# A nanobody at the surface of a DUF1488 protein

The starting design is a 126-residue nanobody that sits mainly against the strands and loops of its target, a DUF1488 domain-containing protein from Burkholderiaceae. All structures and outcomes here are computed, and none is measured.

Target sequence: MTSKLSIHAAISADRASVSFVAFSREQAIQCNITRKALEQYFWAPVGASDERLLKALSDGYERISARVHRKFLAHPSTSIYLDVIDFSS

Starting nanobody: QVQLVESGGGLVQAGGSLRLSCAASGRTDSIAAVGWYRQAPGKQRELVAAIWNNGLTGYGDFVKGRFTISRGNAKNTVYLQMNSLSVEDTAVYYCAAMDPRSENPGVVRLRGMSYWGQGTQVTVSS

A model of the two together, with the target as the first chain:
Amino acid sequence: MTSKLSIHAAISADRASVSFVAFSREQAIQCNITRKALEQYFWAPVGASDERLLKALSDGYERISARVHRKFLAHPSTSIYLDVIDFSS
Amino acid sequence: QVQLVESGGGLVQAGGSLRLSCAASGRTDSIAAVGWYRQAPGKQRELVAAIWNNGLTGYGDFVKGRFTISRGNAKNTVYLQMNSLSVEDTAVYYCAAMDPRSENPGVVRLRGMSYWGQGTQVTVSS
Repeated sequence: MTSKLSIHAAISADRASVSFVAFSREQAIQCNITRKALEQYFWAPVGASDERLLKALSDGYERISARVHRKFLAHPSTSIYLDVIDFSS
Repeated sequence: QVQLVESGGGLVQAGGSLRLSCAASGRTDSIAAVGWYRQAPGKQRELVAAIWNNGLTGYGDFVKGRFTISRGNAKNTVYLQMNSLSVEDTAVYYCAAMDPRSENPGVVRLRGMSYWGQGTQVTVSS
């Protein structure tokens, strides 16, 4: 099944992170997630192409967005940056 | 110190298209992001799409690829291109702008918007 989330994402110049928007009924949150988090927790192969990174983001969007919203509630005045630590148990 | 004026609304048949415009004037350096909201009768105002100064955009799930938010060449005008319209899209559409001095300029939400336009009516007939 193809997810048609309206995700506009940008891979950083150093290719170490992806900027995107976590959109919900109430708000849109501009945020970033590291390549390492996508590779470790969201099924992007190590060294994944840009296309594969964006697919990992799209496929994991629900879990990633949930973490964005939790981090926003805890730190409502800061930029939201997700790294491997944000997905470790 | 920022004024927003929407235009481009009107009556259109289902399946049709409209392009809404949001013209900003005044201190346009006081805009970090623009959001399009809509409000149907008896419903709460809901976020449709947002665009930040860095070009990132986001859309509500109900948009389903039918709408596109963009900036004009001078960057003082934001557009919402609305295609494949249905009766469920009937609403007053508002543009809103967020001041970069807001608590979190990376977040577009109703309570965080500093400036609002007057709204433009979109009516989709079946």

Numbering is sequential along each chain, not by an antibody scheme. In CDR2, Trp52 lies against target Val21, Ala28 and Gln30, with Leu56 packing nearby. Binder Asn54 hydrogen-bonds to target Gln30, and Gly55 and Thr57 to target His8. In CDR3, Gly106 and Val108 pair backbone to backbone with target Gln30 and Ala28, while Val107 meets target Ile29 and Phe72. Framework Leu47 covers target Phe23, Gln27 and Ala28.

## Round 1: Tyr59Phe and Leu110Ile

Tyr59Phe with Leu110Ile leaves the prediction essentially unchanged and is not kept. Both sites are peripheral. Without its hydroxyl, residue 59 stops grazing target Ser6 but still brushes Phe23, and either side chain at 110 only skims target Glu26.

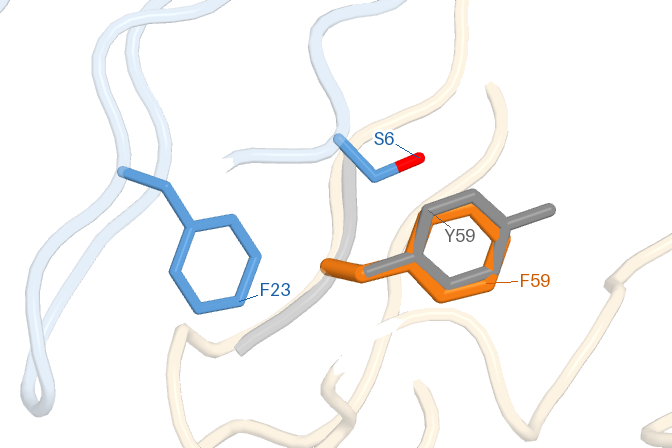
Tyr59Phe near target Ser6 and Phe23, with the old side chain gray, the new one orange and target residues blue. Throughout, dashed lines are the polar contacts of just the one model drawn; a bond that most other predictions lack is treated as absent in the text.

## Round 2: Leu56Asn and Val107Thr

Leu56Asn with Val107Thr is strongly disfavored by the calculation. Leu56 normally rests on target His8, Ala9, Ser19 and Gln30, and Val107 on target Ile29 and Phe72, but the mutant cannot be placed reliably. Polar replacements probably spoil this packing, though either could be responsible.

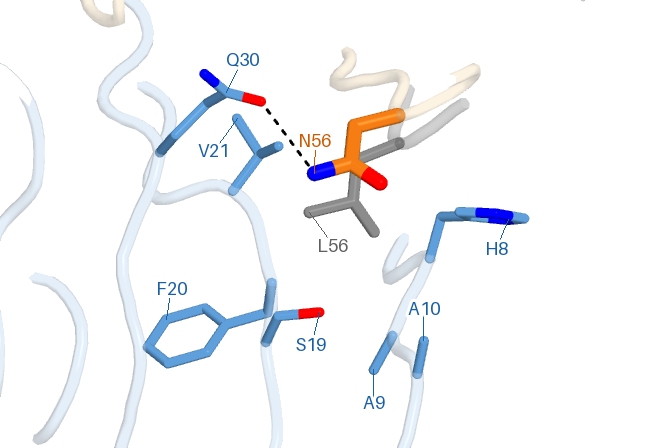
Leu56Asn among target residues including His8, Ala9, Ser19 and Gln30.

## Round 3: Gly58Val and Tyr59Phe

Combining Gly58Val with Tyr59Phe ranks far lower, and no dependable binding geometry emerges. Gly58 lies just within reach of target Val21 and Phe23. Since Tyr59Phe is tolerated in round 1, suspicion falls on valine, which may lack room or strain the backbone.

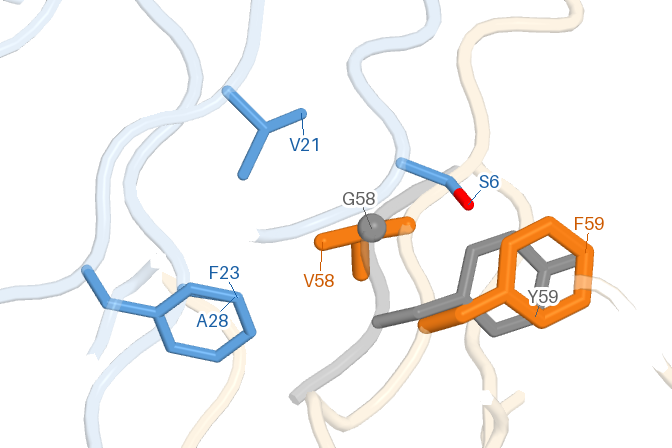
Gly58Val and Tyr59Phe with target Ser6, Val21, Phe23 and Ala28.

## Round 4: Trp52His

Trp52His is predicted to destabilize the complex. The indole spans target Val21, Ala28 and Gln30, whereas histidine retains only Val21. A smaller, more polar ring seems a poor cover for this largely nonpolar patch.

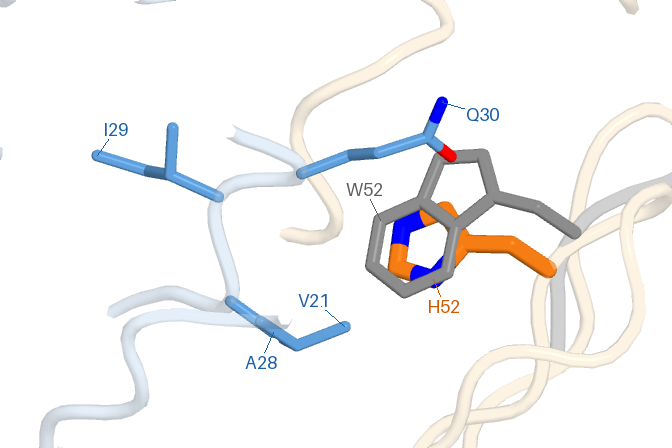
Trp52His facing target Val21, Ala28, Ile29 and Gln30.

## Round 5: Pro105Thr

Pro105Thr ranks about level, so the starting sequence remains the working design. Neither residue at this CDR3 position holds a lasting target contact. Elsewhere, binder Tyr59 settles against target His8 while Gly55 and Thr57 lose their backbone hydrogen bonds to it, perhaps an even trade.

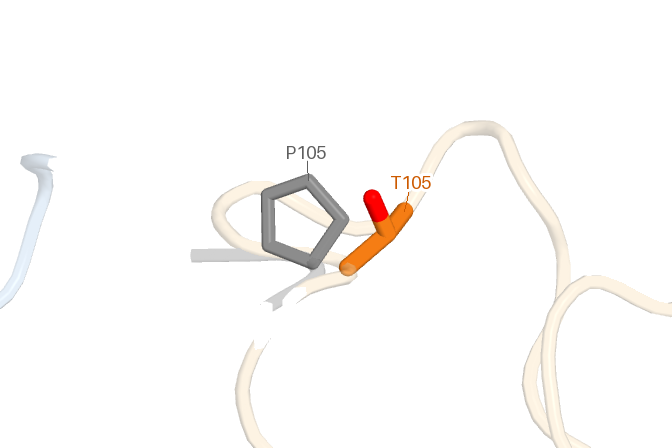
Pro105Thr, with no target residue close enough to draw.

## Round 6: Trp52Phe and Glu103Pro

Trp52Phe with Glu103Pro comes out ahead in the prediction and becomes the working design. Phenylalanine covers target Val21, Ala28 and Gln30 just as tryptophan does. Residue 103 gives up a glancing contact with target Ser77, and binder Asn104 loses its hydrogen bond to the target Thr78 backbone. The contacts do not explain the gain: the compact ring may fit better, or proline may stiffen CDR3.

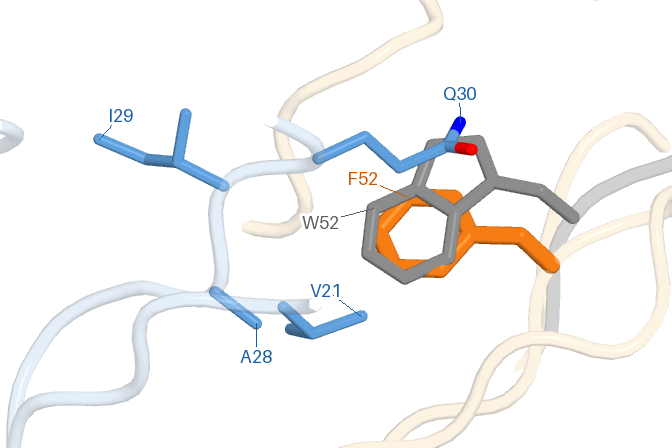
Trp52Phe against target Val21, Ala28, Ile29 and Gln30.

## Round 7: Phe52Tyr

Phe52Tyr is predicted to diminish binding. The ring stays on target Val21 and Gln30 but exchanges packing on Ala28 for a hydrogen bond to its backbone, and binder Val107 picks up target Gln27. Stripping water from the hydroxyl may cost more than the new bond returns.

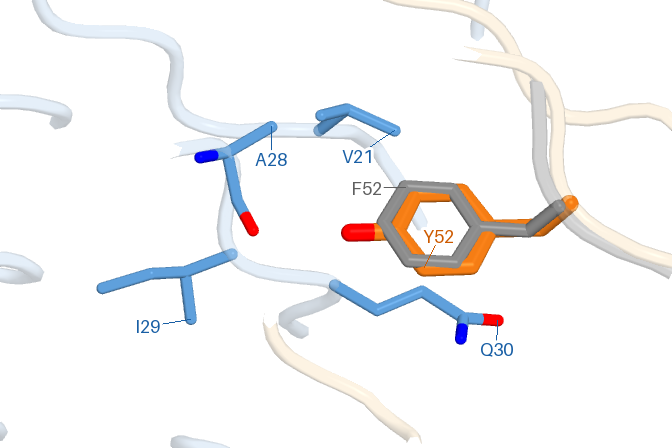
Phe52Tyr beside target Val21, Ala28, Ile29 and Gln30.

## Round 8: Phe52His and Gly106Ala

Phe52His plus Gly106Ala comes out far behind in the prediction. The model is too uncertain to show what becomes of the Phe52 packing or the Gly106 backbone bond to target Gln30. Round 4 makes histidine a suspect, but this pair does not isolate it.

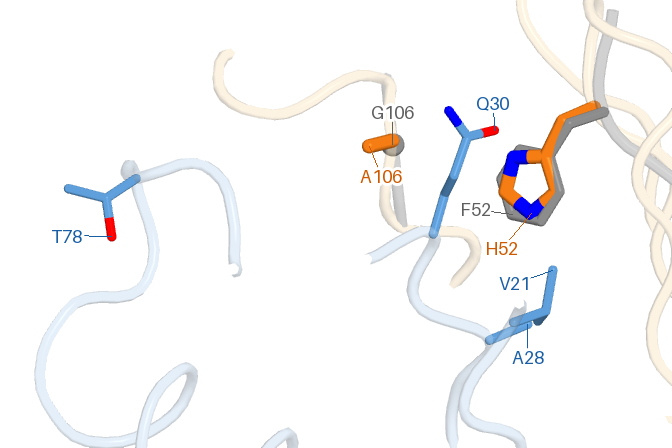
Phe52His and Gly106Ala with target Val21, Ala28, Gln30 and Thr78.

## Round 9: Asn53Ser and Gly106Ala

Asn53Ser with Gly106Ala makes no clear difference to the ranking, and neither is retained. Residue 53 has no persistent target contact in either form, and Ala106 preserves the backbone pairing with target Gln30. Alanine thus looks tolerable, pointing further toward histidine in round 8.

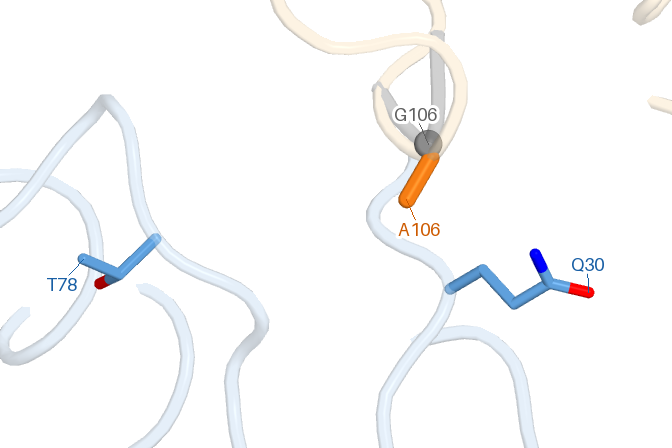
Gly106Ala near target Gln30 and Thr78.

## Round 10: Phe52Thr and Thr57Leu

The calculation heavily disfavors Phe52Thr with Thr57Leu. Thr52 reaches target Gln30 but abandons Val21 and Ala28, and Leu57 replaces a hydrogen bond to target His8 with packing. A new backbone bond between binder Leu47 and target Arg25 does not compensate. Losing the ring is a plausible cause, although leucine may contribute.

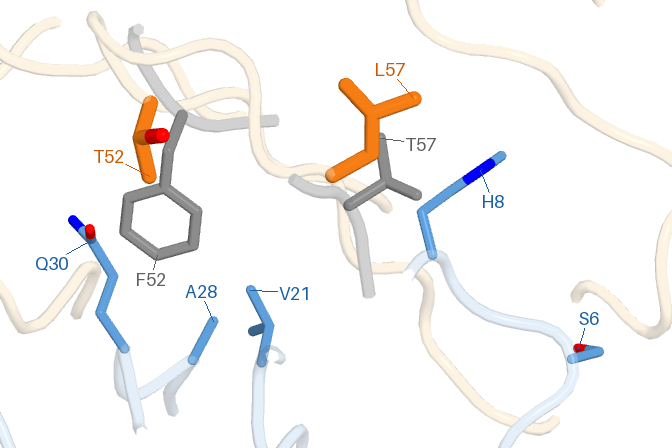
Phe52Thr and Thr57Leu with target Ser6, His8, Val21, Ala28 and Gln30.

## Round 11: Thr57Trp

Thr57Trp is roughly neutral in the prediction and is set aside. Tryptophan hydrogen-bonds to target His8, as threonine does, and also leans against it, while the binder's Leu47 again gains a backbone bond to target Arg25. Added contacts need not mean a higher rank.

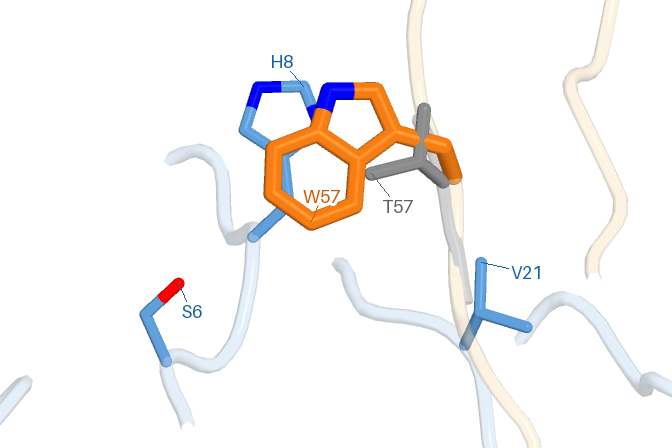
Thr57Trp near target Ser6, His8 and Val21.

## Round 12: Asn104Ser and Gly106Thr

With Asn104Ser and Gly106Thr, predicted binding holds steady and the working design stands. Asn104 only skirts target Phe72 and the Pro76 to Thr78 loop, whereas serine hydrogen-bonds to the Pro76 backbone. Thr106 keeps the main-chain bond to target Gln30, so even a branched residue appears to fit.

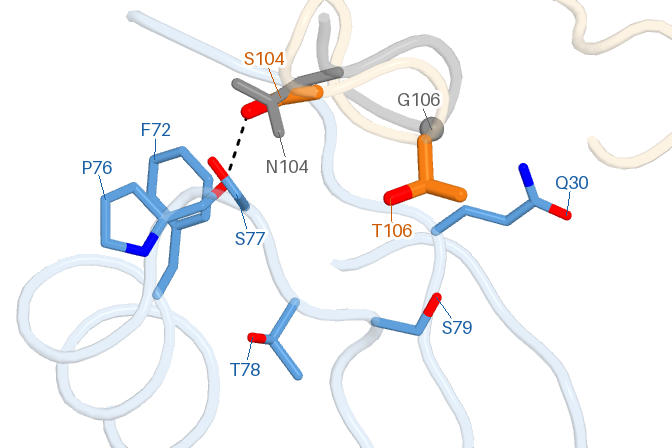
Asn104Ser and Gly106Thr with target Gln30, Phe72 and Pro76 through Ser79.

## Round 13: Ala50Trp and Gly58Trp

Ala50Trp with Gly58Trp ranks far below the working design and yields no trustworthy docking. Both original residues lightly touch target Phe23, with Ala50 also near target Ala28 and Gly58 near target Val21. Two indoles probably overfill this space.

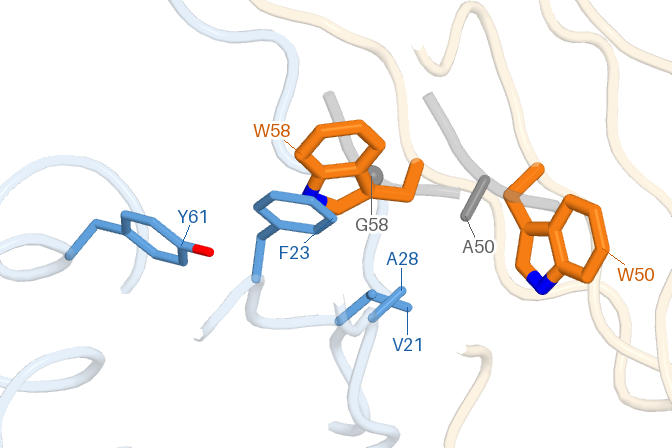
Ala50Trp and Gly58Trp with target Val21, Phe23, Ala28 and Tyr61.

## Round 14: Leu110Asp

Leu110Asp ranks about the same and is not adopted. Like leucine, aspartate only grazes target Glu26, perhaps too loosely for the like charges to matter. Neighboring binder Arg109 gains packing against target Phe72 without evident benefit.

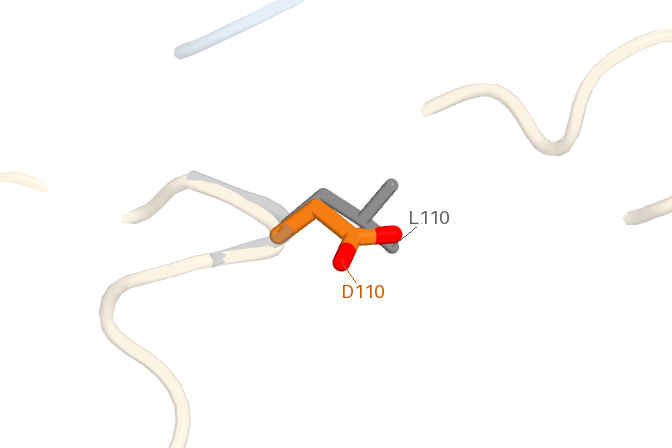
Leu110Asp, with no target residue near enough to show.

## Round 15: Thr57His

Thr57His is predicted to boost binding and joins the working design. Threonine's hydrogen bond to target His8 gives way to packing, and binder Val107 gains contact with target Gln27. A compact polar ring may suit His8, but tryptophan also packs there without a gain, so packing alone is an incomplete explanation.

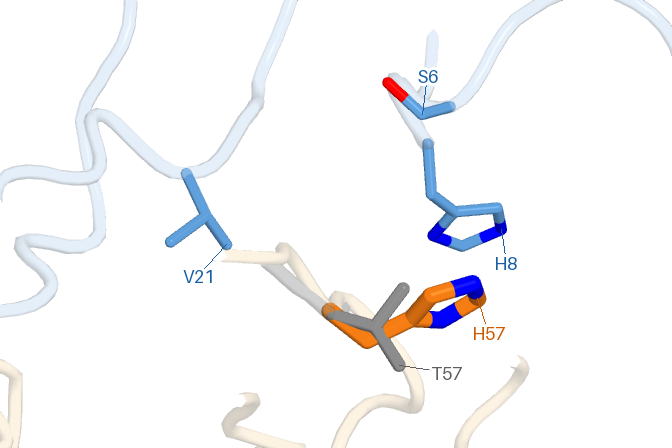
Thr57His beside target Ser6, His8 and Val21.

## Round 16: Ala50Phe

Ala50Phe is predicted to destabilize the complex severely. Alanine now rests on target Phe23. Phenylalanine extends to Val21 and Ala28 too, but binder Leu47 loses its contact with target Gln27. The ring may act as a wedge, consistent with the crowding suspected in round 13.

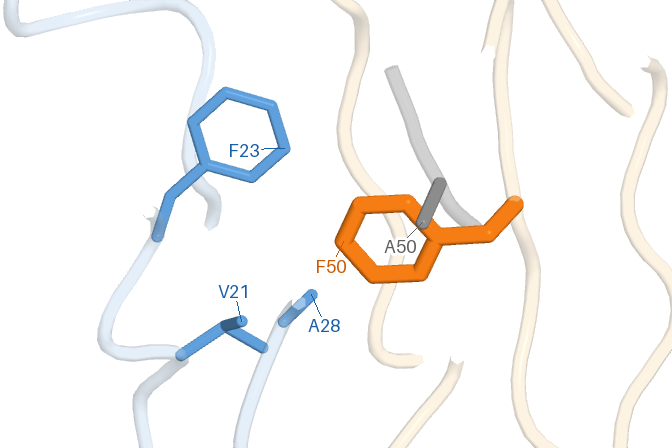
Ala50Phe against target Val21, Phe23 and Ala28.

## Round 17: Phe52Leu and Asn104Thr

Phe52Leu together with Asn104Thr ranks lower. Leucine keeps target Gln30 but loses Val21, residue 104 loses its faint contact with target Phe72, and binder Val107 lets go of target Gln27. Hydrophobicity without a flat ring may be insufficient at 52, though the mutations are not separated.

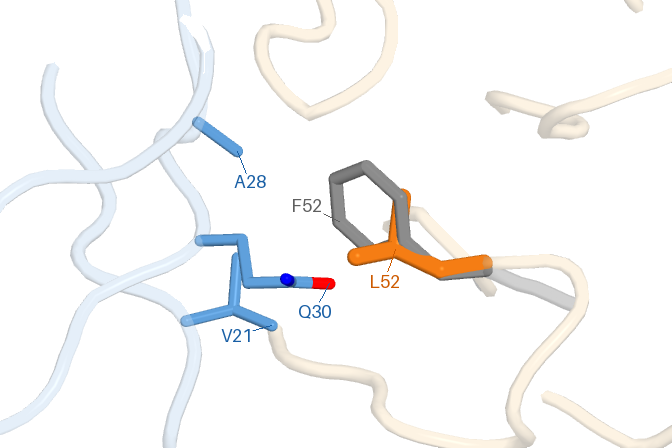
Phe52Leu facing target Val21, Ala28 and Gln30.

## Round 18: Pro105Thr and Gly106Asn

Pro105Thr with Gly106Asn is favored by the calculation, and both are carried forward. Asn106 retains the backbone pairing with target Gln30 and adds hydrogen bonding and packing to that residue. Pro105 by now rests on target Thr78, whereas threonine merely brushes Gln30. Binder Asn104 also regains its bond to the target Pro76 backbone. Asparagine seems the likelier contributor, but Pro105Thr is tested alone only in an earlier background.

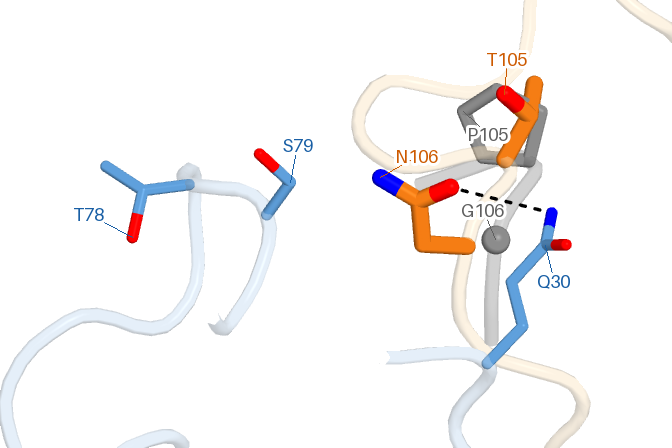
Pro105Thr and Gly106Asn with target Gln30, Thr78 and Ser79.

## The final design and what the target wants

The best design carries Trp52Phe, Thr57His, Glu103Pro, Pro105Thr and Gly106Asn. It ranks far higher than the start, and its interface is confidently predicted.

Final nanobody: QVQLVESGGGLVQAGGSLRLSCAASGRTDSIAAVGWYRQAPGKQRELVAAIFNNGLHGYGDFVKGRFTISRGNAKNTVYLQMNSLSVEDTAVYYCAAMDPRSPNTNVVRLRGMSYWGQGTQVTVSS

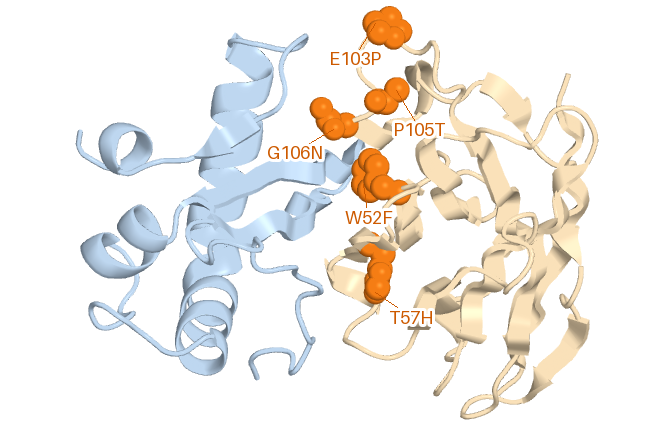
The whole final complex, with the target pale blue, the binder pale orange and side chains that differ from the start as orange spheres.

In CDR2, the predictions favor a nonpolar aromatic ring at 52, over target Val21 and Gln30. They favor histidine at 57, which in the final model both packs against and hydrogen-bonds to target His8. In CDR3, they favor backbone pairing from 106 and 108 to target Gln30 and Ala28, with Asn106 joining CDR2's Asn54 as a polar partner for Gln30. Binder Leu47, Leu56 and Val107 supply the surrounding hydrophobic packing. Pro103 and Thr105 belong to favored pairs, but their own contributions are unresolved.

The calculations argue against bulk at binder position 50 and probably 58, against polar or nonaromatic residues at 52, and against making 56 and 107 polar together. The substitutions tried at the peripheral positions 53, 59 and 110 offer no predicted gain.